Student: The binder covers a largely hydrophobic, helical surface of microsomal glutathione S-transferase 3 from Agaricomycetes incertae sedis, along with an adjoining loop.

The target is: MHLVIPDNYTYVLLAASSYALLNAYQSRNVGKARKAAGIKYPQVYATKEEQEANPAAYAFNCAQRAHYNTLESSAGMYFGTLVTGLKYPLLAAGMGAAYFVGRIIFTEAYTRVGPHGRTKYGGFLGGTMPYLFALTTAWTTFQMLELKF

The starting design, an 80-residue minibinder, is: SKEAFRKFLIKLYEALKKALEFALKALKEAGKDPGAKILQRLYKIYIKGAEKAIELLKKGIDPEEADEEVEKLVKELLSQ

Here is the predicted structure of the unmutated complex.
């Protein structure tokens, strides 16, 4: 089988690259929240007692959870974007852009409103997009197998 | 300020709507495949969710309340 890179694949790479920027943005937010809470490295999350006693520690946990929630999906987002883009470059780019903006909305809600104010719609979109890419990846790969026949 | 944050969210949801519309256009150009049509419907629902968020935020509705109404709309549309 010969893989051909479509003309618009640069947009796919831009979308995938945005996931690195998203990670940097969320890491910066965690760093700010950590400093505000006084939580020292290498502690990843404030303890239950710290969270209950200090609103800033609670905000730190929210920022860290938003960051790690996105990291948990990152492998699927990179792989799904790059593979789907081999056949559907503009679709992959559009899906990736929507994911990027949706995660910014999700993160801003967590860091400014707290987990009770977390955007359920933003969380839904960001949580489902990796699965949509899994489906489009499977579909793209299946079509490549059919072309051999 | 709360007003500044609400205006910032409006801009983010408008950007999200544009990205979703771009993806939907790409899905429509992919043709009539059954999988593409299922995804087109899902993206239309995503777009309606973003539109509702923009509408409510421009009316001055609190972001958390707007999000609850958007979730209700999206769940309703998914059940159809």
């Amino acid at each position: 089988m010969h893989l051909v890179i479509p003309d618009n694949y640069t947009y796919v790479l831009l979308a995938a690259s945005s996931y690195a920027l998203l990670n940097a943005y969320q890491s910066r937010n965690v760093g700010k929240a950590r400093k505000a809470a006084g939580i020292k490295y290498p502690q990843v999350y404030a303890t239950k007692e710290e969270q209950e006693a200090n609103p800033a520690a609670y905000a730190f946990n929210c920022a860290q959870r938003a960051h790690y929630n996105t990291l948990e999906s990152s492998a699927g987002m990179y792989f799904g974007t790059l593979v789907t883009g081999l056949k559907y470059p503009l679709l992959a780019a559009g899906m990736g852009a929507a994911y990027f903006v949706g995660r910014i909305i999700f993160t801003e809600a967590y860091t400014r409103v707290g987990p009770h104010g977390r955007t359920k719609y933003g969380g839904f979109l960001g949580g489902t997009m990796p699965y949509l890419f899994a489906l489009t990846t499977a579909w793209t790969t299946f079509q490549m197998l059919e072309l051999k026949f | 300020s709360k007003e500044a944050f609400r205006k910032f969210l409006i801009k983010l949801y408008e950007a999200l709507k544009k990205a979703l519309e771009f993806a939907l256009k790409a899905l429509k150009e992919a043709g009539k495949d059954p999988g593409a049509k299922i995804l087109q419907r899902l993206y239309k629902i995503y777009i309606k969710g973003a539109e509702k968020a923009i509408e409510l935020l421009k009316k001055g509705i609190d972001p958390e309340e707007a999000d609850e109404e958007v979730e209700k709309l999206v769940k309703e549309l998914l059940s159809q």

How do they meet?

Tutor: Binder helix 1 lies along the target from Tyr88 to Arg112, while helices 2 and 3 cover the loop around Tyr121 and the helix after it. All the structures and binding outcomes here are predicted rather than measured.

Student: What is the verdict on Glu71→Gln?

Tutor: Favourable; predicted binding goes up. This helix 3 residue loses its salt bridge to target Lys120 but still rests against it. The contacts don't explain the gain. This design becomes the incumbent, the best so far, on which new mutations are made.

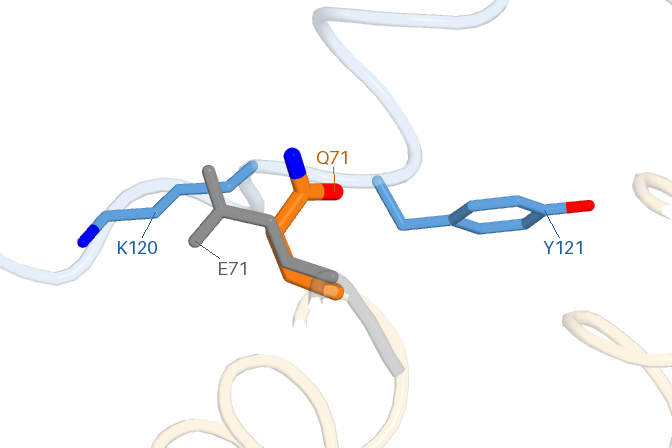
Glu71→Gln near target Lys120 and Tyr121, with the old side chain gray, the new one orange and target residues blue. The close-ups each come from a single predicted structure, whose polar contacts are dashed; some don't hold up in repeat predictions, and the text doesn't count them.

Student: Is Tyr46→Phe positive, negative or null for affinity?

Tutor: Strongly negative, by prediction. On helix 2, Tyr46 hydrogen-bonds to target Thr128 and makes a backbone hydrogen bond with Tyr121. Phenylalanine still meets Phe124 and Leu125 but makes neither bond, suggesting that the hydroxyl helps anchor the ring.

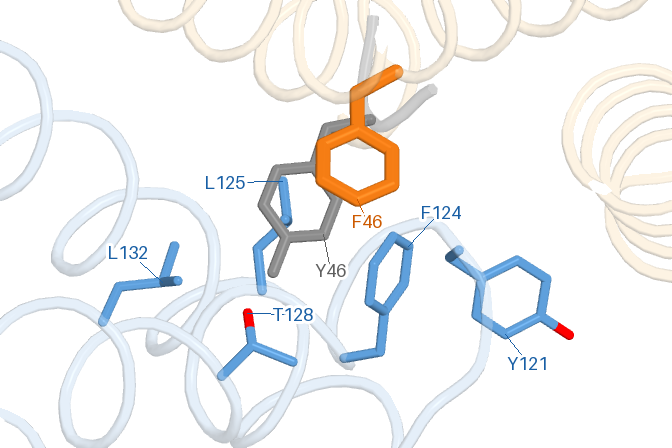
Tyr46→Phe among target Tyr121, Phe124, Leu125 and Thr128.

Student: How does Phe22→Tyr rank against the incumbent?

Tutor: Far below it in predicted binding. This helix 1 ring touches target Leu90 and Gly94, whereas tyrosine keeps only Gly94, and contacts shift elsewhere. A hydroxyl may be costly to bury on this nonpolar patch.

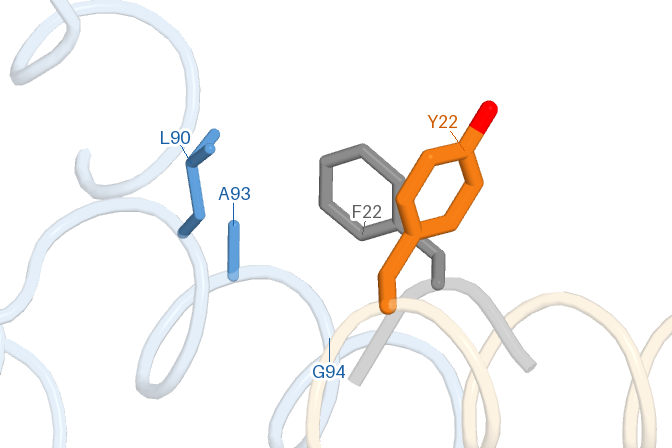
Phe22→Tyr beside target Leu90, Ala93 and Gly94.

Student: What about Ala50→Arg?

Tutor: Neutral; modelled binding is flat, so the incumbent stays. Alanine on helix 2 only grazes target Tyr121. Arginine also brushes Gly122 and Leu125, but forms no firm contact.

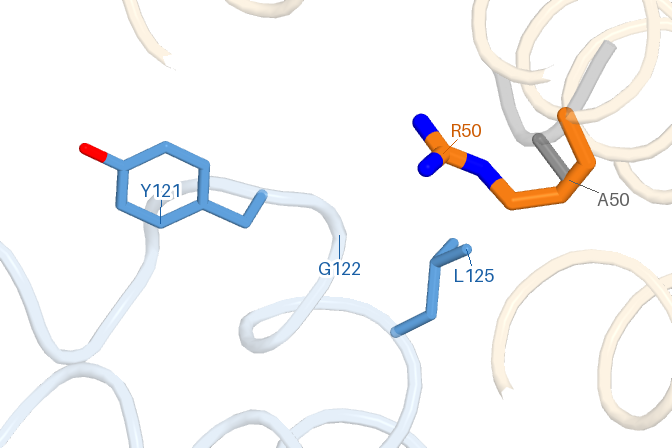
Ala50→Arg near target Tyr121, Gly122 and Leu125.

Student: How would you rate Leu27→Val?

Tutor: Negative for predicted affinity. Both side chains reach target Leu91 from helix 1, but binder Leu20 loses target Leu125. The shorter, beta-branched valine may fill the space less well.

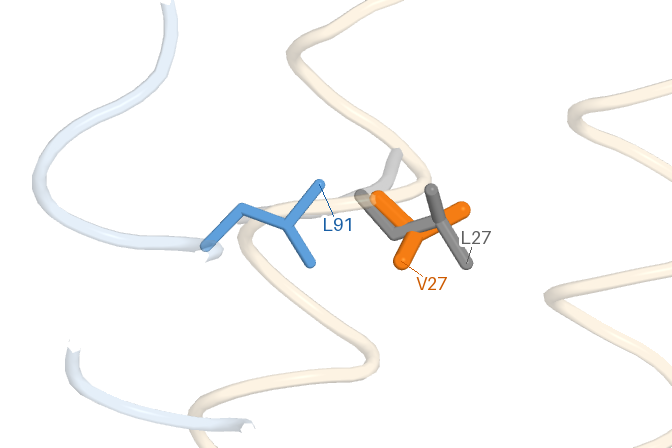
Leu27→Val beside target Leu91.

Student: Where does Ala19→Val rank?

Tutor: Below the incumbent in computed binding. Either residue sits against target Ala97 and Ala98, but with valine, binder Ala15 loses target Val101. The helices probably approach too closely here to take extra bulk comfortably.

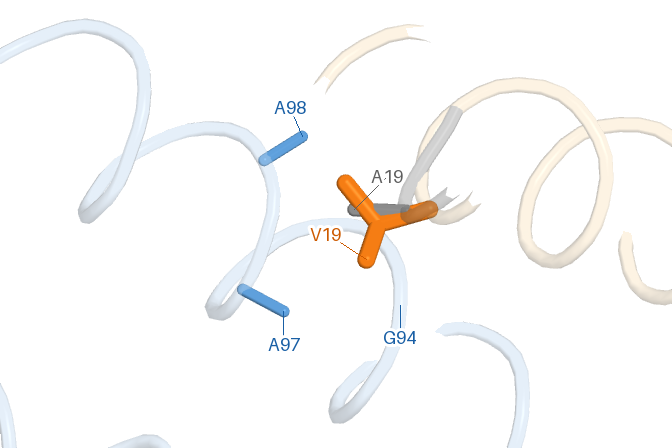
Ala19→Val facing target Gly94, Ala97 and Ala98.

Student: What verdict does Ala23→Lys get?

Tutor: Very unfavourable; expected binding drops sharply. Alanine on helix 1 nestles against target Gly94, while the lysine design cannot be placed reliably on the target. A long, charged chain plausibly has no room there.

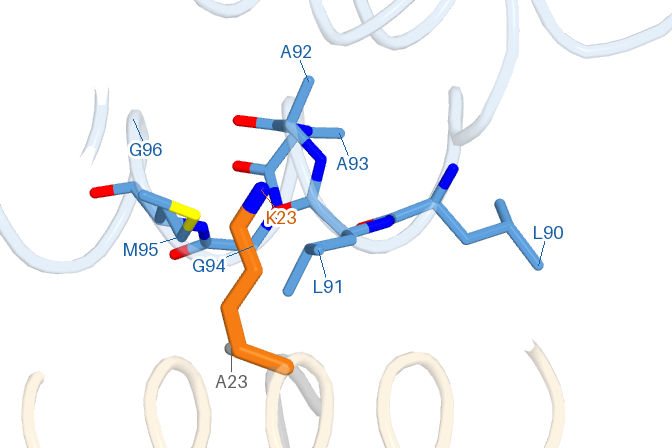
Ala23→Lys laid onto the earlier design's pose, with target Leu90 through Gly96.

Student: How does Glu64→Asp rate?

Tutor: Negative, the prediction says. Glutamate on helix 3 lies against target Gly117. Aspartate instead hydrogen-bonds to Tyr121, while helix 1 loses contacts with target Ile105 and Glu108. The new bond may come at the price of a poorer overall fit.

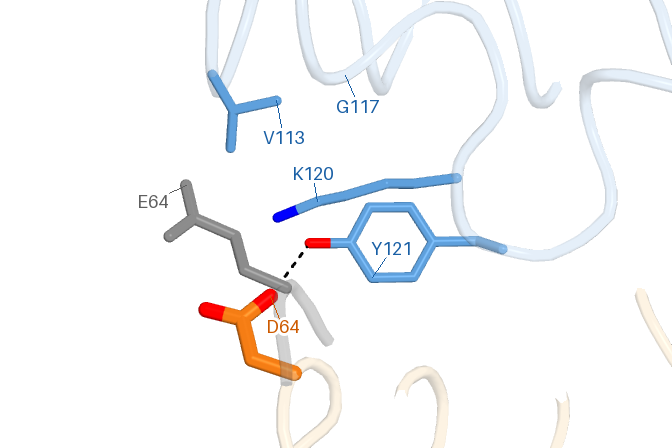
Glu64→Asp near target Gly117, Lys120 and Tyr121.

Student: And where does Glu64→Leu stand?

Tutor: Level with the incumbent in predicted binding, and it isn't kept. Leucine retains target Gly117 and adds Val113, so reach may matter more than charge here.

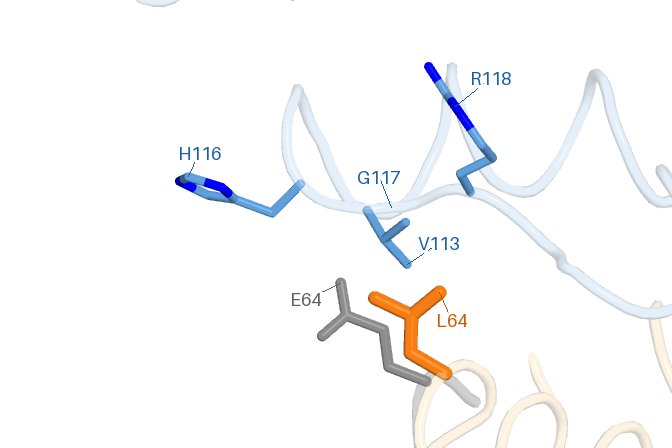
Glu64→Leu near target Val113 and Gly117.

Student: Your verdict on Gly49→Ile?

Tutor: Neutral; computed binding hardly moves, and glycine stays. Where glycine on helix 2 skims target Tyr121, isoleucine reaches Phe124 and Leu125. Helix 1 contacts also rearrange, perhaps offsetting the added packing.

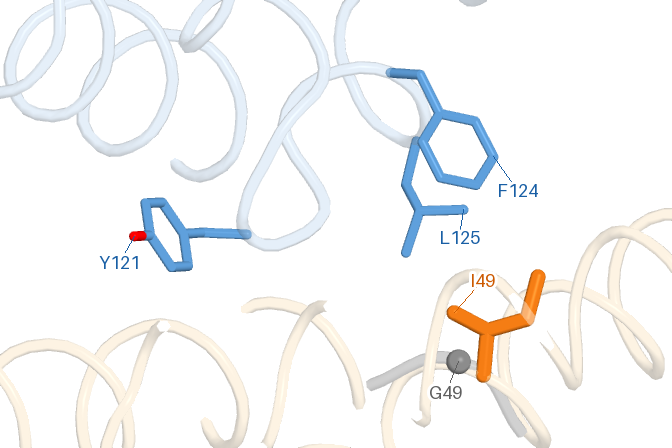
Gly49→Ile beside target Tyr121, Phe124 and Leu125.

Student: Is Phe8→Tyr positive, negative or null?

Tutor: Positive for predicted affinity, and it joins Gln71 in the incumbent. Both rings lean on target Glu108 from helix 1. A hydroxyl may suit that charged edge, though no new hydrogen bond appears.

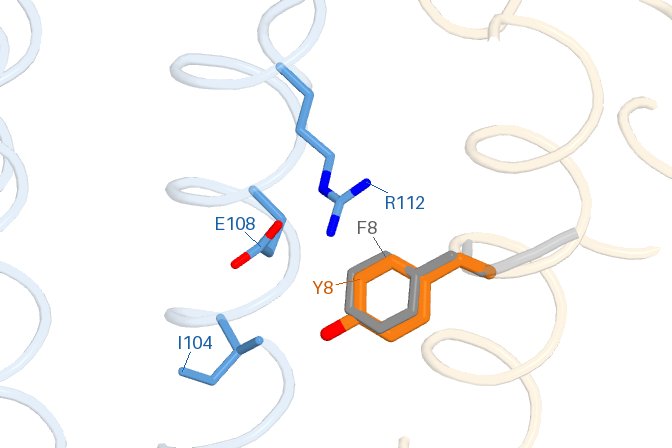
Phe8→Tyr near target Ile104, Glu108 and Arg112.

Student: How does Ala50→Met compare with that incumbent?

Tutor: Below it in modelled binding. Alanine's light touch on target Tyr121 gives way to no stable contact, and binder Leu42 loses target Leu132. Methionine seems to disturb the fit without finding a partner.

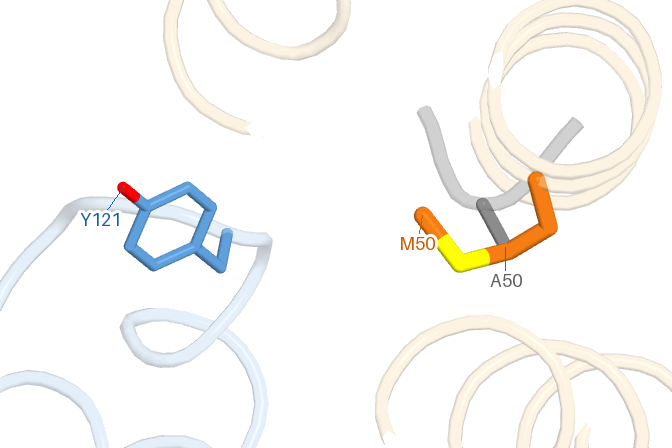
Ala50→Met near target Tyr121.

Student: What is the call on Ala50→Lys?

Tutor: Very unfavourable; predicted binding falls steeply. Lysine merely skims target Tyr121 and Gly122, and binder Leu42 again loses Leu132. Arginine is tolerated in the earlier incumbent, so size or charge alone doesn't explain this.

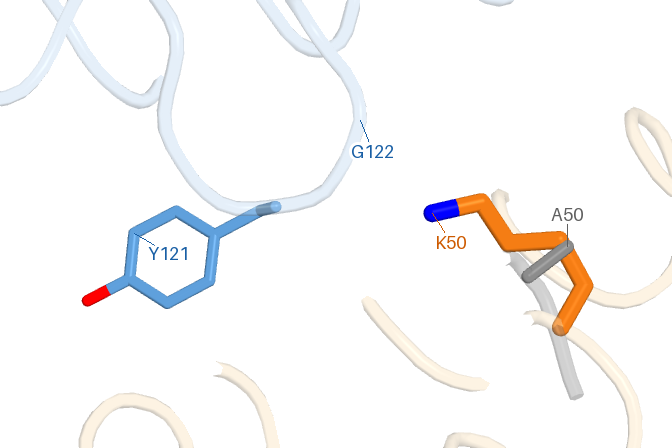
Ala50→Lys near target Tyr121 and Gly122.

Student: How would you rate Phe22→Leu?

Tutor: Null for expected affinity, so phenylalanine stays. Like tyrosine, leucine keeps target Gly94 and loses Leu90. That points to tyrosine's hydroxyl, more than the missing contact, as its likely problem.

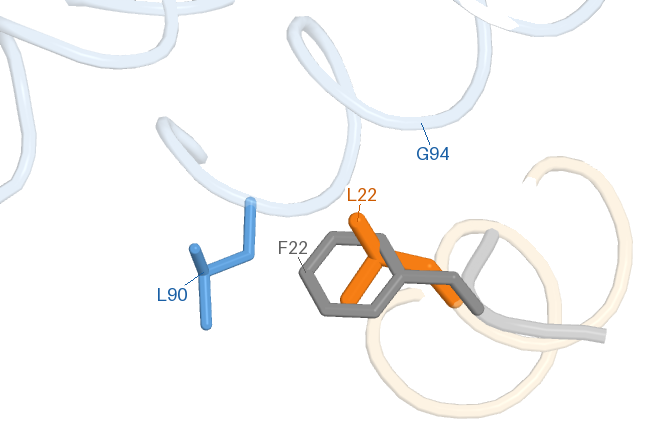
Phe22→Leu beside target Leu90 and Gly94.

Student: Where does Tyr46→Trp rank?

Tutor: Below the incumbent, by prediction. Tryptophan keeps the backbone hydrogen bond with target Tyr121 and spreads onto Met129 and Leu132, but touches Thr128 without bonding to it. Keeping one bond may be why it suffers less than phenylalanine.

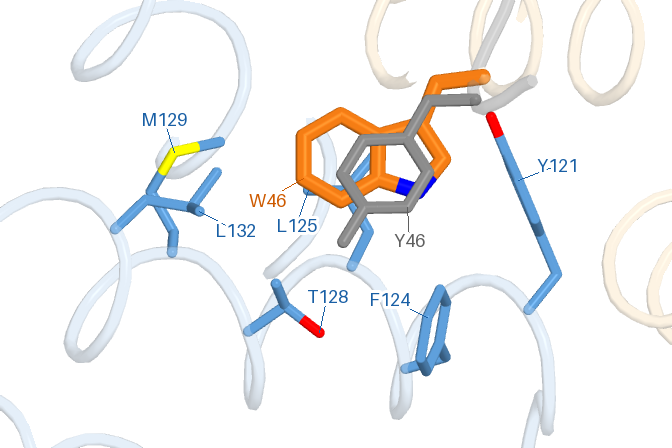
Tyr46→Trp among target Tyr121, Thr128, Met129 and Leu132.

Student: What verdict would you give Leu12→Pro?

Tutor: Favourable; predicted binding rises, and the mutation is kept. Leucine touches target Ile104 and Ile105, proline only Ile105. Further along helix 1, Leu16 trades target Val101 for Met129, and Leu27 and Ala30 gain target Trp139. Proline usually disrupts helices, but here a bend might reseat the binder.

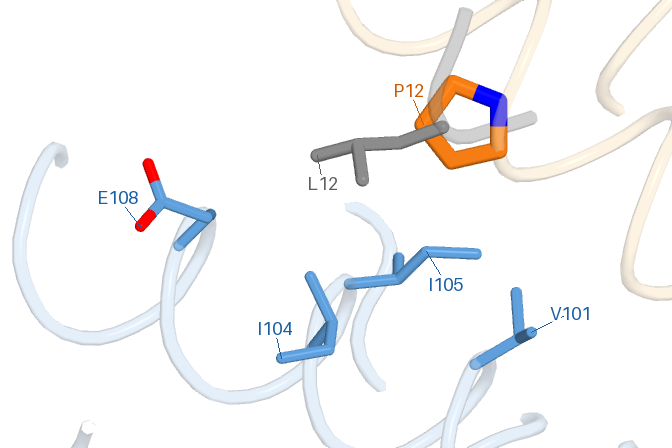
Leu12→Pro near target Val101, Ile104, Ile105 and Glu108.

Student: Which design is best overall?

Tutor: The one carrying Phe8→Tyr/Leu12→Pro/Glu71→Gln. It is predicted to bind far better than the start, with a confidently modelled interface.

Its sequence is: SKEAFRKYLIKPYEALKKALEFALKALKEAGKDPGAKILQRLYKIYIKGAEKAIELLKKGIDPEEADEEVQKLVKELLSQ

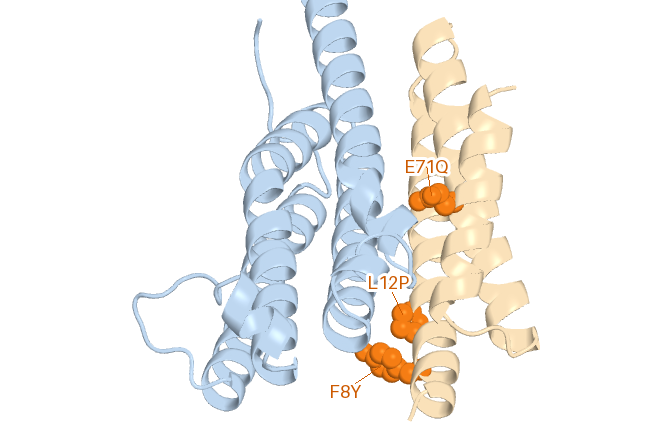
The final complex, target pale blue and binder pale orange, with Phe8→Tyr/Leu12→Pro/Glu71→Gln as orange spheres.

Student: So what does this target want from a binder?

Tutor: The predictions favour a close-fitting, mostly nonpolar helix 1. That means small Ala19 and Ala23 against target Gly94, Ala97 and Ala98, phenylalanine or leucine at 22, and Leu27 against target Leu91. Nearer that helix's start, they prefer Tyr8 beside target Glu108, and proline over leucine at 12.

On helix 2, they favour Tyr46 with its hydrogen bond to target Thr128. On helix 3, they prefer glutamine to glutamate at 71, which ends up against target Phe124, and glutamate or leucine to aspartate at 64. They discourage larger residues at 19 and 23, tyrosine at 22, valine at 27, other rings at 46, and methionine or lysine at 50. Extra hydrophobic contact alone, as at 49, brings no predicted gain.